# Mutating a minibinder against a bacterial mobilisation domain

The target was a bacterial mobilisation domain-containing protein from Prevotellaceae.

Target sequence: MKEDRRTNRINLHLNNREMELFKAKAKNYRQMSAMIREAVAQFDDIGTVKRIESLNNLADLITNFNHEISKQGGNLNQITKRANELIYQSELNETYYKEVFLPQILLLQKTMKEIKKQQADIFKKLLNI

Starting minibinder: MSPEELKERAKEAMRRWDRAYDEYERALADLDSSQETVDRSFRRLMEAYEEAFRAVIEARRAQ

Backbone model:
């Protein structure tokens, strides 16, 4: 079968801004119609590339948050260990621990839990769940 | 793998991340925990997070 014949026509009315955009997009094509046909054929590809670029930007942001979470978790680990050592050696009384260390430990734990919840919500949105 | 299979993998990785977070939280709260126990549970948490992140991105790209 001869599937390559172009027997159908569409008409497009363009304002000046639209015409300049079409000309710019068609600069590497022999004919504007060839650009239009390829643009339509790649329509999902254009959206896919923009989605991939957005996912890559989000991945970079999450990677940066992961580095920050690692730093804060390391600080929390060190603070918790030192407090445990001082309590075990009877060098940190229970009142000082409860009034000074514990509130700060709980604040850091709360902050990490909030960050985890925010990231889980983002993951659910990316999965549409 | 199909998009649906990738989505289910991502959900399972997120559940493993939740469990790793709970384990880490318990290790922090236990005053008898060694530094090694806390560090190990934190490493497991970060590994589970990375796995969940990769699985979610892979599932999204397959849409």
């Amino acid at each position: 079968m001869k599937e390559d014949r172009r027997t159908n026509r569409i008409n497009l009315h363009l304002n000046n801004r639209e015409m300049e955009l079409f000309k710019a997009k068609a600069k590497n094509y022999r004919q504007m119609s060839a650009m239009i046909r390829e643009a339509v054929a790649q329509f999902d590809d254009i959206g896919t590339v923009k989605r991939i670029e957005s996912l890559n930007n989000l991945a970079d942001l999450i990677t940066n948050f992961n580095h920050e979470i690692s730093k804060q978790g390391g600080n929390l680990n060190q603070i918790t260990k030192r407090a445990n050592e001082l309590i075990y050696q009877s060098e940190l009384n229970e009142t000082y621990y409860k009034e000074v260390f514990l509130p700060q430990i709980l604040l850091l734990q709360k902050t990490m839990k909030e960050i985890k919840k925010q990231q889980a919500d983002i993951f659910k949105k990316l999965l549409n769940i | 793998m199909s998009p649906e299979e990738l989505k289910e993998r991502a959900k399972e990785a997120m559940r493993r991340w939740d469990r790793a977070y709970d384990e880490y939280e318990r290790a922090l709260a236990d005053l008898d925990s060694s530094q090694e126990t806390v560090d190990r549970s934190f490493r497991r948490l970060m590994e589970a997070y990375e796995e969940a992140f990769r699985a979610v991105i892979e599932a999204r790209r397959a849409q």

All structures and binding effects described here were computed, and confirming them would take experiments.

## Round 1: Arg61

Binder arginine 61 was mutated to lysine. The variant's predicted affinity stayed level with the current lead, the starting design. Lysine kept arginine's hydrogen bond to target Asn56, touched target Leu55 and bonded through its backbone to target Arg51. Either long, positive side chain appeared to serve, and arginine stayed.

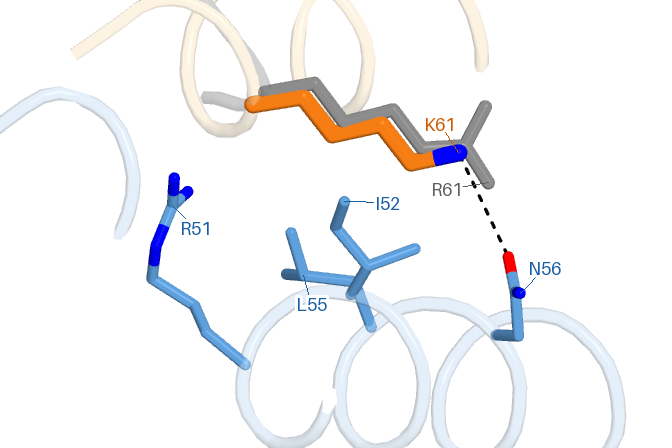
Arginine 61 to lysine near target Arg51, Leu55 and Asn56, with the old side chain gray, the new one orange and target residues blue. Only one of the repeated predictions is pictured each time, with dashes for its possible hydrogen bonds; the text goes by what most predictions agree on, which may be fewer bonds.

## Round 2: Ala10 and Ile57

With alanine 10 to leucine and isoleucine 57 to tryptophan, predicted recognition of the target was poorer. Leu10 reached target Ile129 as well as Leu127, and Trp57 lay against target Leu55 and Ala59. However, binder Met14 and Phe53 lost their contacts with target Phe123 and Ala59, respectively. The added bulk may have displaced existing packing, and both mutations were dropped.

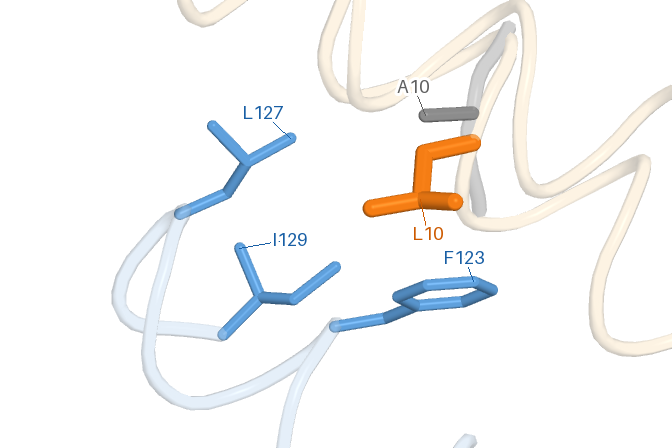
Alanine 10 to leucine beside target Phe123, Leu127 and Ile129.

## Round 3: Trp17 and Tyr21

Tryptophan 17 to phenylalanine was paired with tyrosine 21 to leucine. Modelled binding deteriorated sharply, and no reliable bound arrangement emerged. Trp17 had covered target Lys116, Gln119, Ala120 and Phe123, while Tyr21 had rested on target Lys113 and Lys116. Shrinking both aromatics probably removed too much central packing, so the pair was discarded.

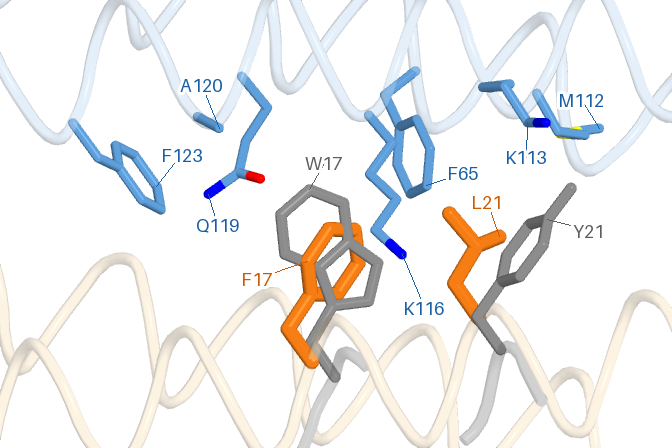
Tryptophan 17 to phenylalanine and tyrosine 21 to leucine near target Lys113, Lys116, Gln119 and Phe123.

## Round 4: Tyr49 and Ala59

The variant combining tyrosine 49 to asparagine with alanine 59 to arginine rose above the current lead in predicted affinity. Asn49 gave up tyrosine's packing on target Ile62 and Phe123 but hydrogen-bonded to both Asn66 and Gln119 of the target, amides well matched to its own. Arg59 lay against target Leu127, which alanine had only grazed. Both mutations were carried forward.

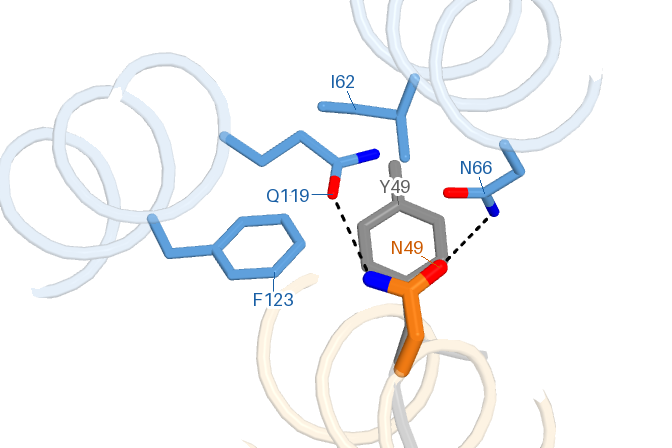
Tyrosine 49 to asparagine among target Ile62, Asn66, Gln119 and Phe123.

## Round 5: Arg60

In the arginine 60 to tyrosine variant, computed recognition of the target was intact. The ring rested on target Leu55 and Leu126, as arginine had, and the backbone gained a hydrogen bond to target Arg51. Positive charge seemed dispensable here, but with no clear gain, arginine remained.

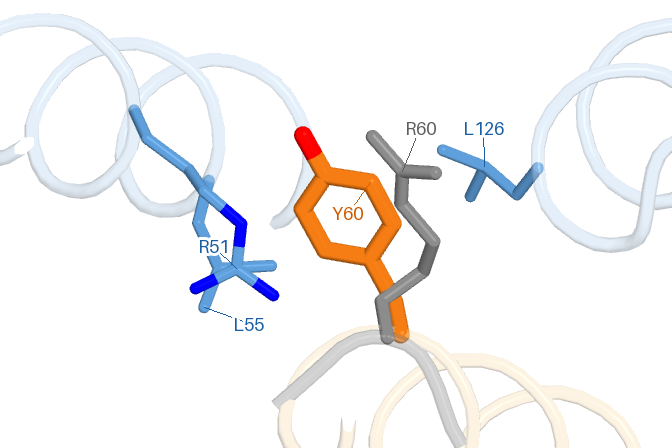
Arginine 60 to tyrosine beside target Arg51, Leu55 and Leu126.

## Round 6: Asp18 and Glu25

Aspartate 18 to arginine came with glutamate 25 to glutamine. Predicted binding fell far below the current lead, leaving the complex uncertain. Asp18 had formed a salt bridge with target Lys116, whereas Glu25 had only brushed target Lys113. Removing two acids and adding a positive charge near these lysines plausibly caused repulsion. Neither mutation was kept.

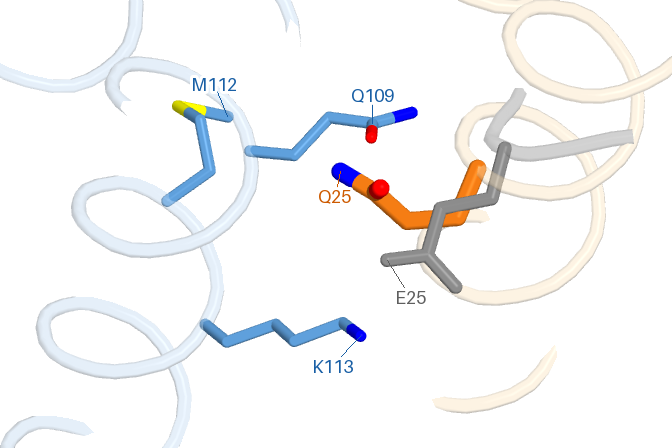
Glutamate 25 to glutamine near target Gln109, Met112 and Lys113.

## Round 7: Asp32 and Arg60

With aspartate 32 to isoleucine and arginine 60 to serine, expected affinity sank steeply, and the binder could not be placed with confidence. Serine was probably too short to replace arginine against target Leu55 and Leu126. Asp32 had no consistent target contact, but changing it may have disturbed the loop between the binder's helices. Both were set aside.

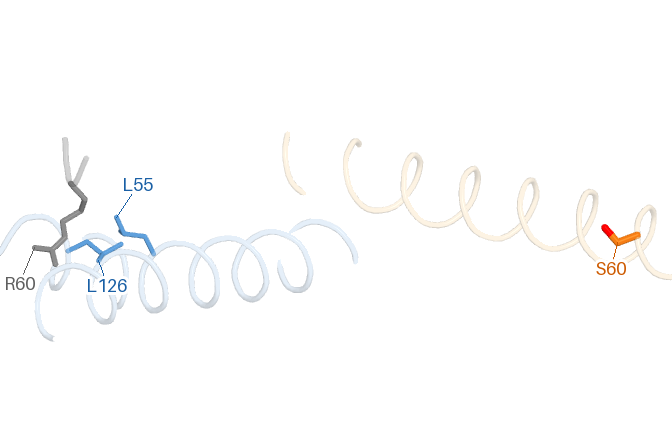
Arginine 60 to serine, laid onto the earlier design's pose, near target Leu55 and Leu126.

## Round 8: Tyr24 and Glu25

In the variant carrying tyrosine 24 to tryptophan and glutamate 25 to aspartate, modelled recognition was preserved. Trp24 retained the hydrogen bond to target Asn77 and the packing on target Leu76 and Met112, also reaching target Gly73. Asp25 made no lasting contact but kept the negative charge. The chemistry was largely conserved, and the current lead stood.

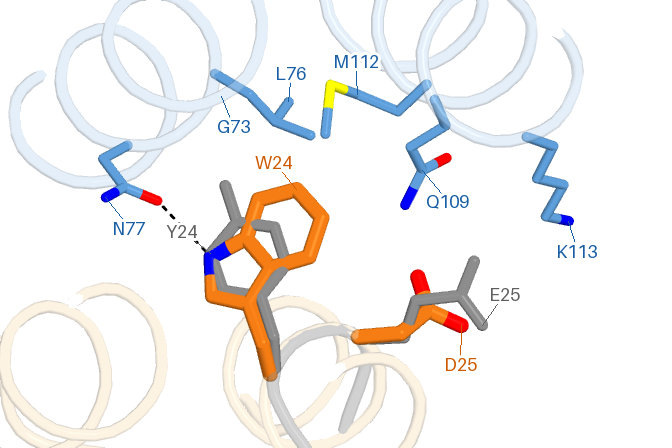
Tyrosine 24 to tryptophan and glutamate 25 to aspartate near target Gly73, Leu76, Asn77 and Lys113.

## Round 9: Met14 and Asn49

Methionine 14 to isoleucine accompanied asparagine 49 to tyrosine, and predicted binding weakened. Ile14 still touched target Phe123. The restored Tyr49 regained hydrophobic contacts but lacked the hydrogen bond to target Asn66, and binder Arg60 sat near the like-charged target Arg51. This agreed with round 4 in suggesting asparagine suited position 49, although neither round isolated it. Both mutations were rejected.

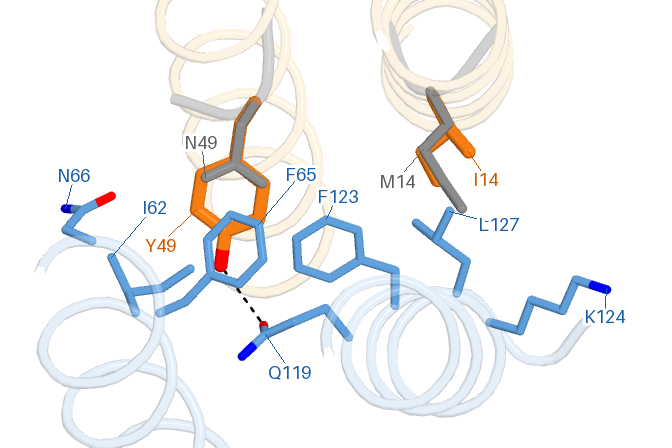
Asparagine 49 to tyrosine and methionine 14 to isoleucine near target Ile62, Asn66, Gln119 and Phe123.

## Round 10: Tyr24 and Leu31

The variant with tyrosine 24 to phenylalanine and leucine 31 to glutamine slipped below the current lead in computed affinity, and was dropped. Without a hydroxyl, Phe24 lost the hydrogen bond to target Asn77; it also left target Leu76. Binder Asp39 bonded to Asn77 instead, and position 31 remained peripheral. Since tryptophan had been tolerated, position 24 may have needed a ring able to donate a hydrogen bond.

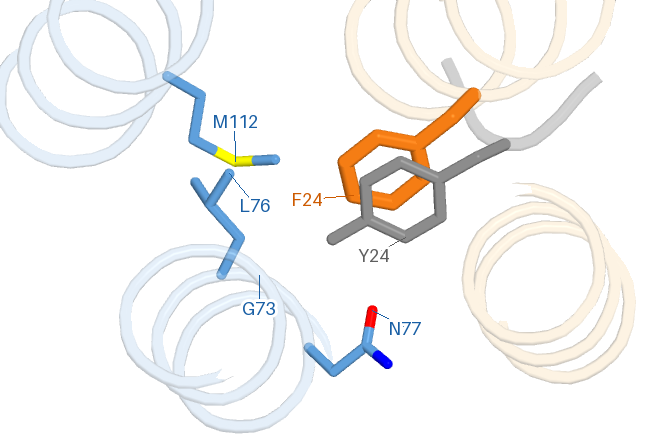
Tyrosine 24 to phenylalanine beside target Leu76, Asn77 and Met112.

## Round 11: Tyr21 and Ala52

After tyrosine 21 to proline and alanine 52 to lysine, predicted recognition was much poorer, with no dependable binding geometry. Proline removed the ring lying on target Lys116 and probably distorted the binder's first helix. Lysine put a long, charged chain where alanine had just reached target Phe123. Either could have been responsible, and neither was retained.

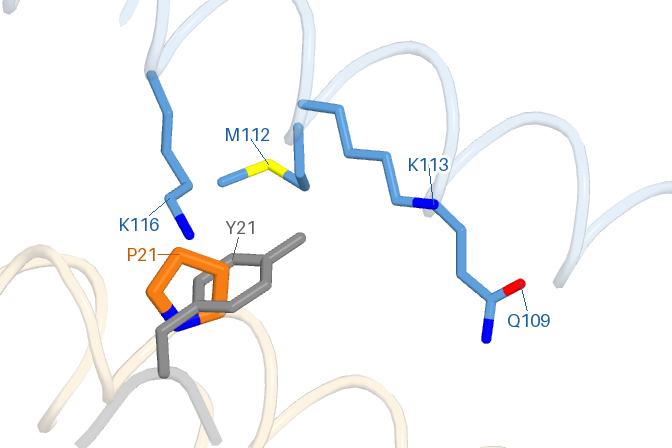
Tyrosine 21 to proline near target Met112, Lys113 and Lys116.

## Round 12: Gln35

Glutamine 35 was mutated to glutamate, and modelled binding held steady. Glu35 kept glutamine's contact with target Lys81 and added a salt bridge to it. At the interface's edge, competition from water may have offset that attraction. Glutamine stayed.

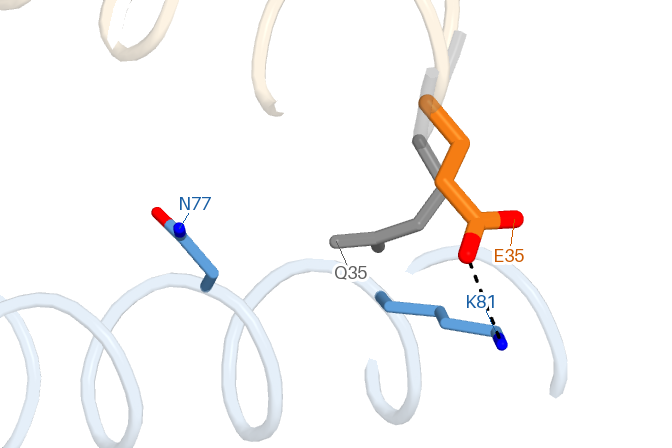
Glutamine 35 to glutamate beside target Asn77 and Lys81.

## Round 13: Tyr21 and Leu31

Tyrosine 21 to phenylalanine, together with leucine 31 to glycine, lifted predicted affinity above the current lead. Phe21 lost the hydrogen bond to the backbone of target Lys113 but lay against target Met112 as well as Lys116, suggesting the ring mattered more than the hydroxyl. Gly31 gave up only marginal contacts. Binder Asp22 gained a salt bridge to target Lys116, and binder Tyr24 bonded to the backbone of target Gly73. The pair was carried forward, its separate contributions unresolved.

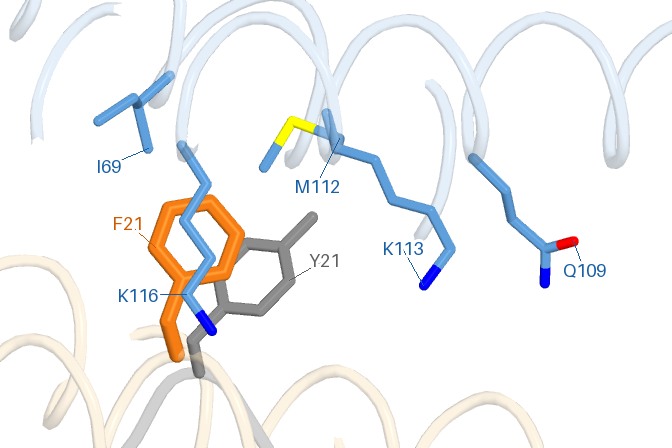
Tyrosine 21 to phenylalanine near target Met112, Lys113 and Lys116.

## Round 14: Arg60

When arginine 60 to tyrosine was tried on this new background, computed recognition was essentially unchanged. Arginine had been resting on target Leu58; tyrosine instead met target Leu55 and Leu126, with a backbone bond to target Arg51. Binder Arg59 lost its bond to the backbone of target Leu126. The exchanges apparently balanced, and arginine remained.

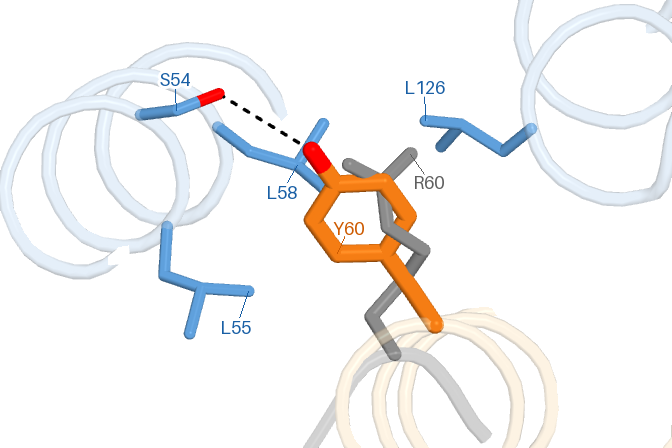
Arginine 60 to tyrosine among target Ser54, Leu55, Leu58 and Leu126.

## Round 15: Asp18

Aspartate 18 was mutated to glutamine, and predicted binding improved over the current lead. Gln18 surrendered the salt bridge to target Lys116 and made only light contact, while binder Glu25 settled against that lysine. The contacts did not clearly explain the gain; with binder Asp22 and Glu25 nearby, another acid may have been surplus. Glutamine was carried forward.

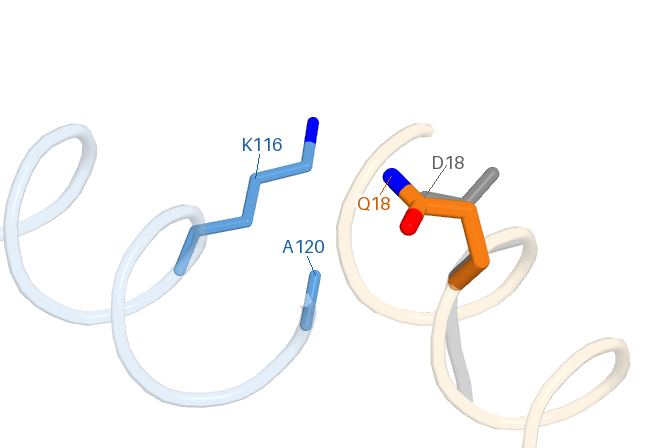
Aspartate 18 to glutamine beside target Lys116 and Ala120.

## Round 16: Glu25 and Arg60

The variant with glutamate 25 to alanine and arginine 60 to histidine fell far below the current lead in predicted affinity, and was discarded. Ala25 lost both the packing and the salt bridge with target Lys116. His60 traded a hydrogen bond to target Ser54 for contact with target Leu55 and Leu58. Losing the acid was a plausible cause, though histidine could have contributed.

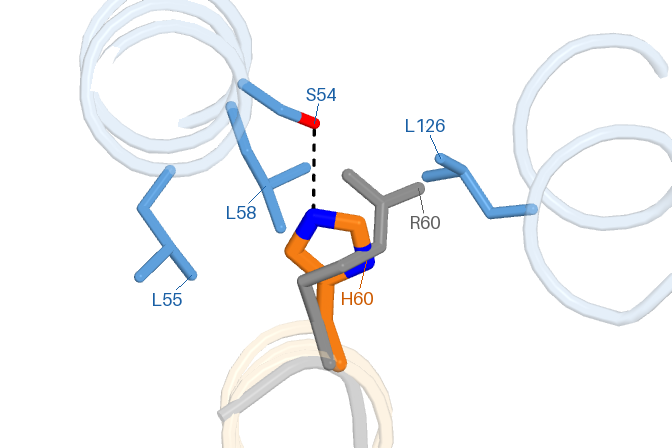
Arginine 60 to histidine near target Ser54, Leu55 and Leu58.

## What the target wants from a binder

The best design came from round 15 and was predicted to bind far better than the start. It carried Gln18, Phe21, Gly31, Asn49 and Arg59.

Final minibinder: MSPEELKERAKEAMRRWQRAFDEYERALADGDSSQETVDRSFRRLMEANEEAFRAVIERRRAQ

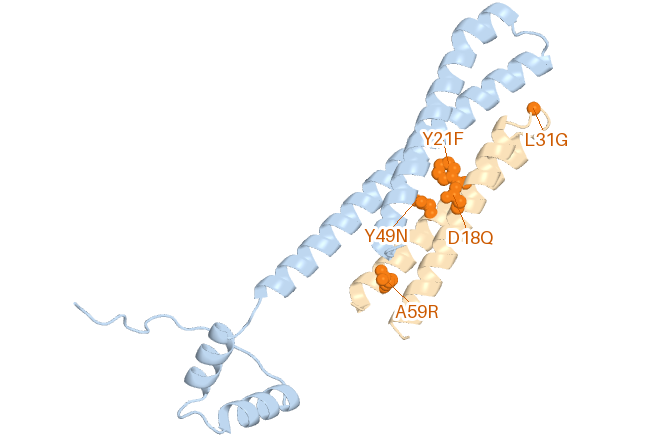
The final complex, with the target pale blue, the binder pale orange and side chains that differ from the start as orange spheres.

The predictions favored a hydrophobic core around target Phe123, supplied by binder Met14, Trp17, Phe53 and Val56, with an aromatic ring at binder position 21 against target Met112 and Lys116. They also favored a small amide at position 49 for target Asn66 and Gln119, and a hydrogen-bonding aromatic at position 24 for target Asn77. Near target Lys116, binder acids at 22 and 25 worked alongside a neutral glutamine at 18. Arg59 lay along target Leu127, and position 60 accepted arginine or tyrosine.

The predictions disfavored variants that shrank the central aromatics, put proline in a helix, added bulk at 10 and 57, placed positive charge at 18 or 52, neutralized 25 or shortened 60. All of those mutations came in pairs, so the blame on any one remained an inference.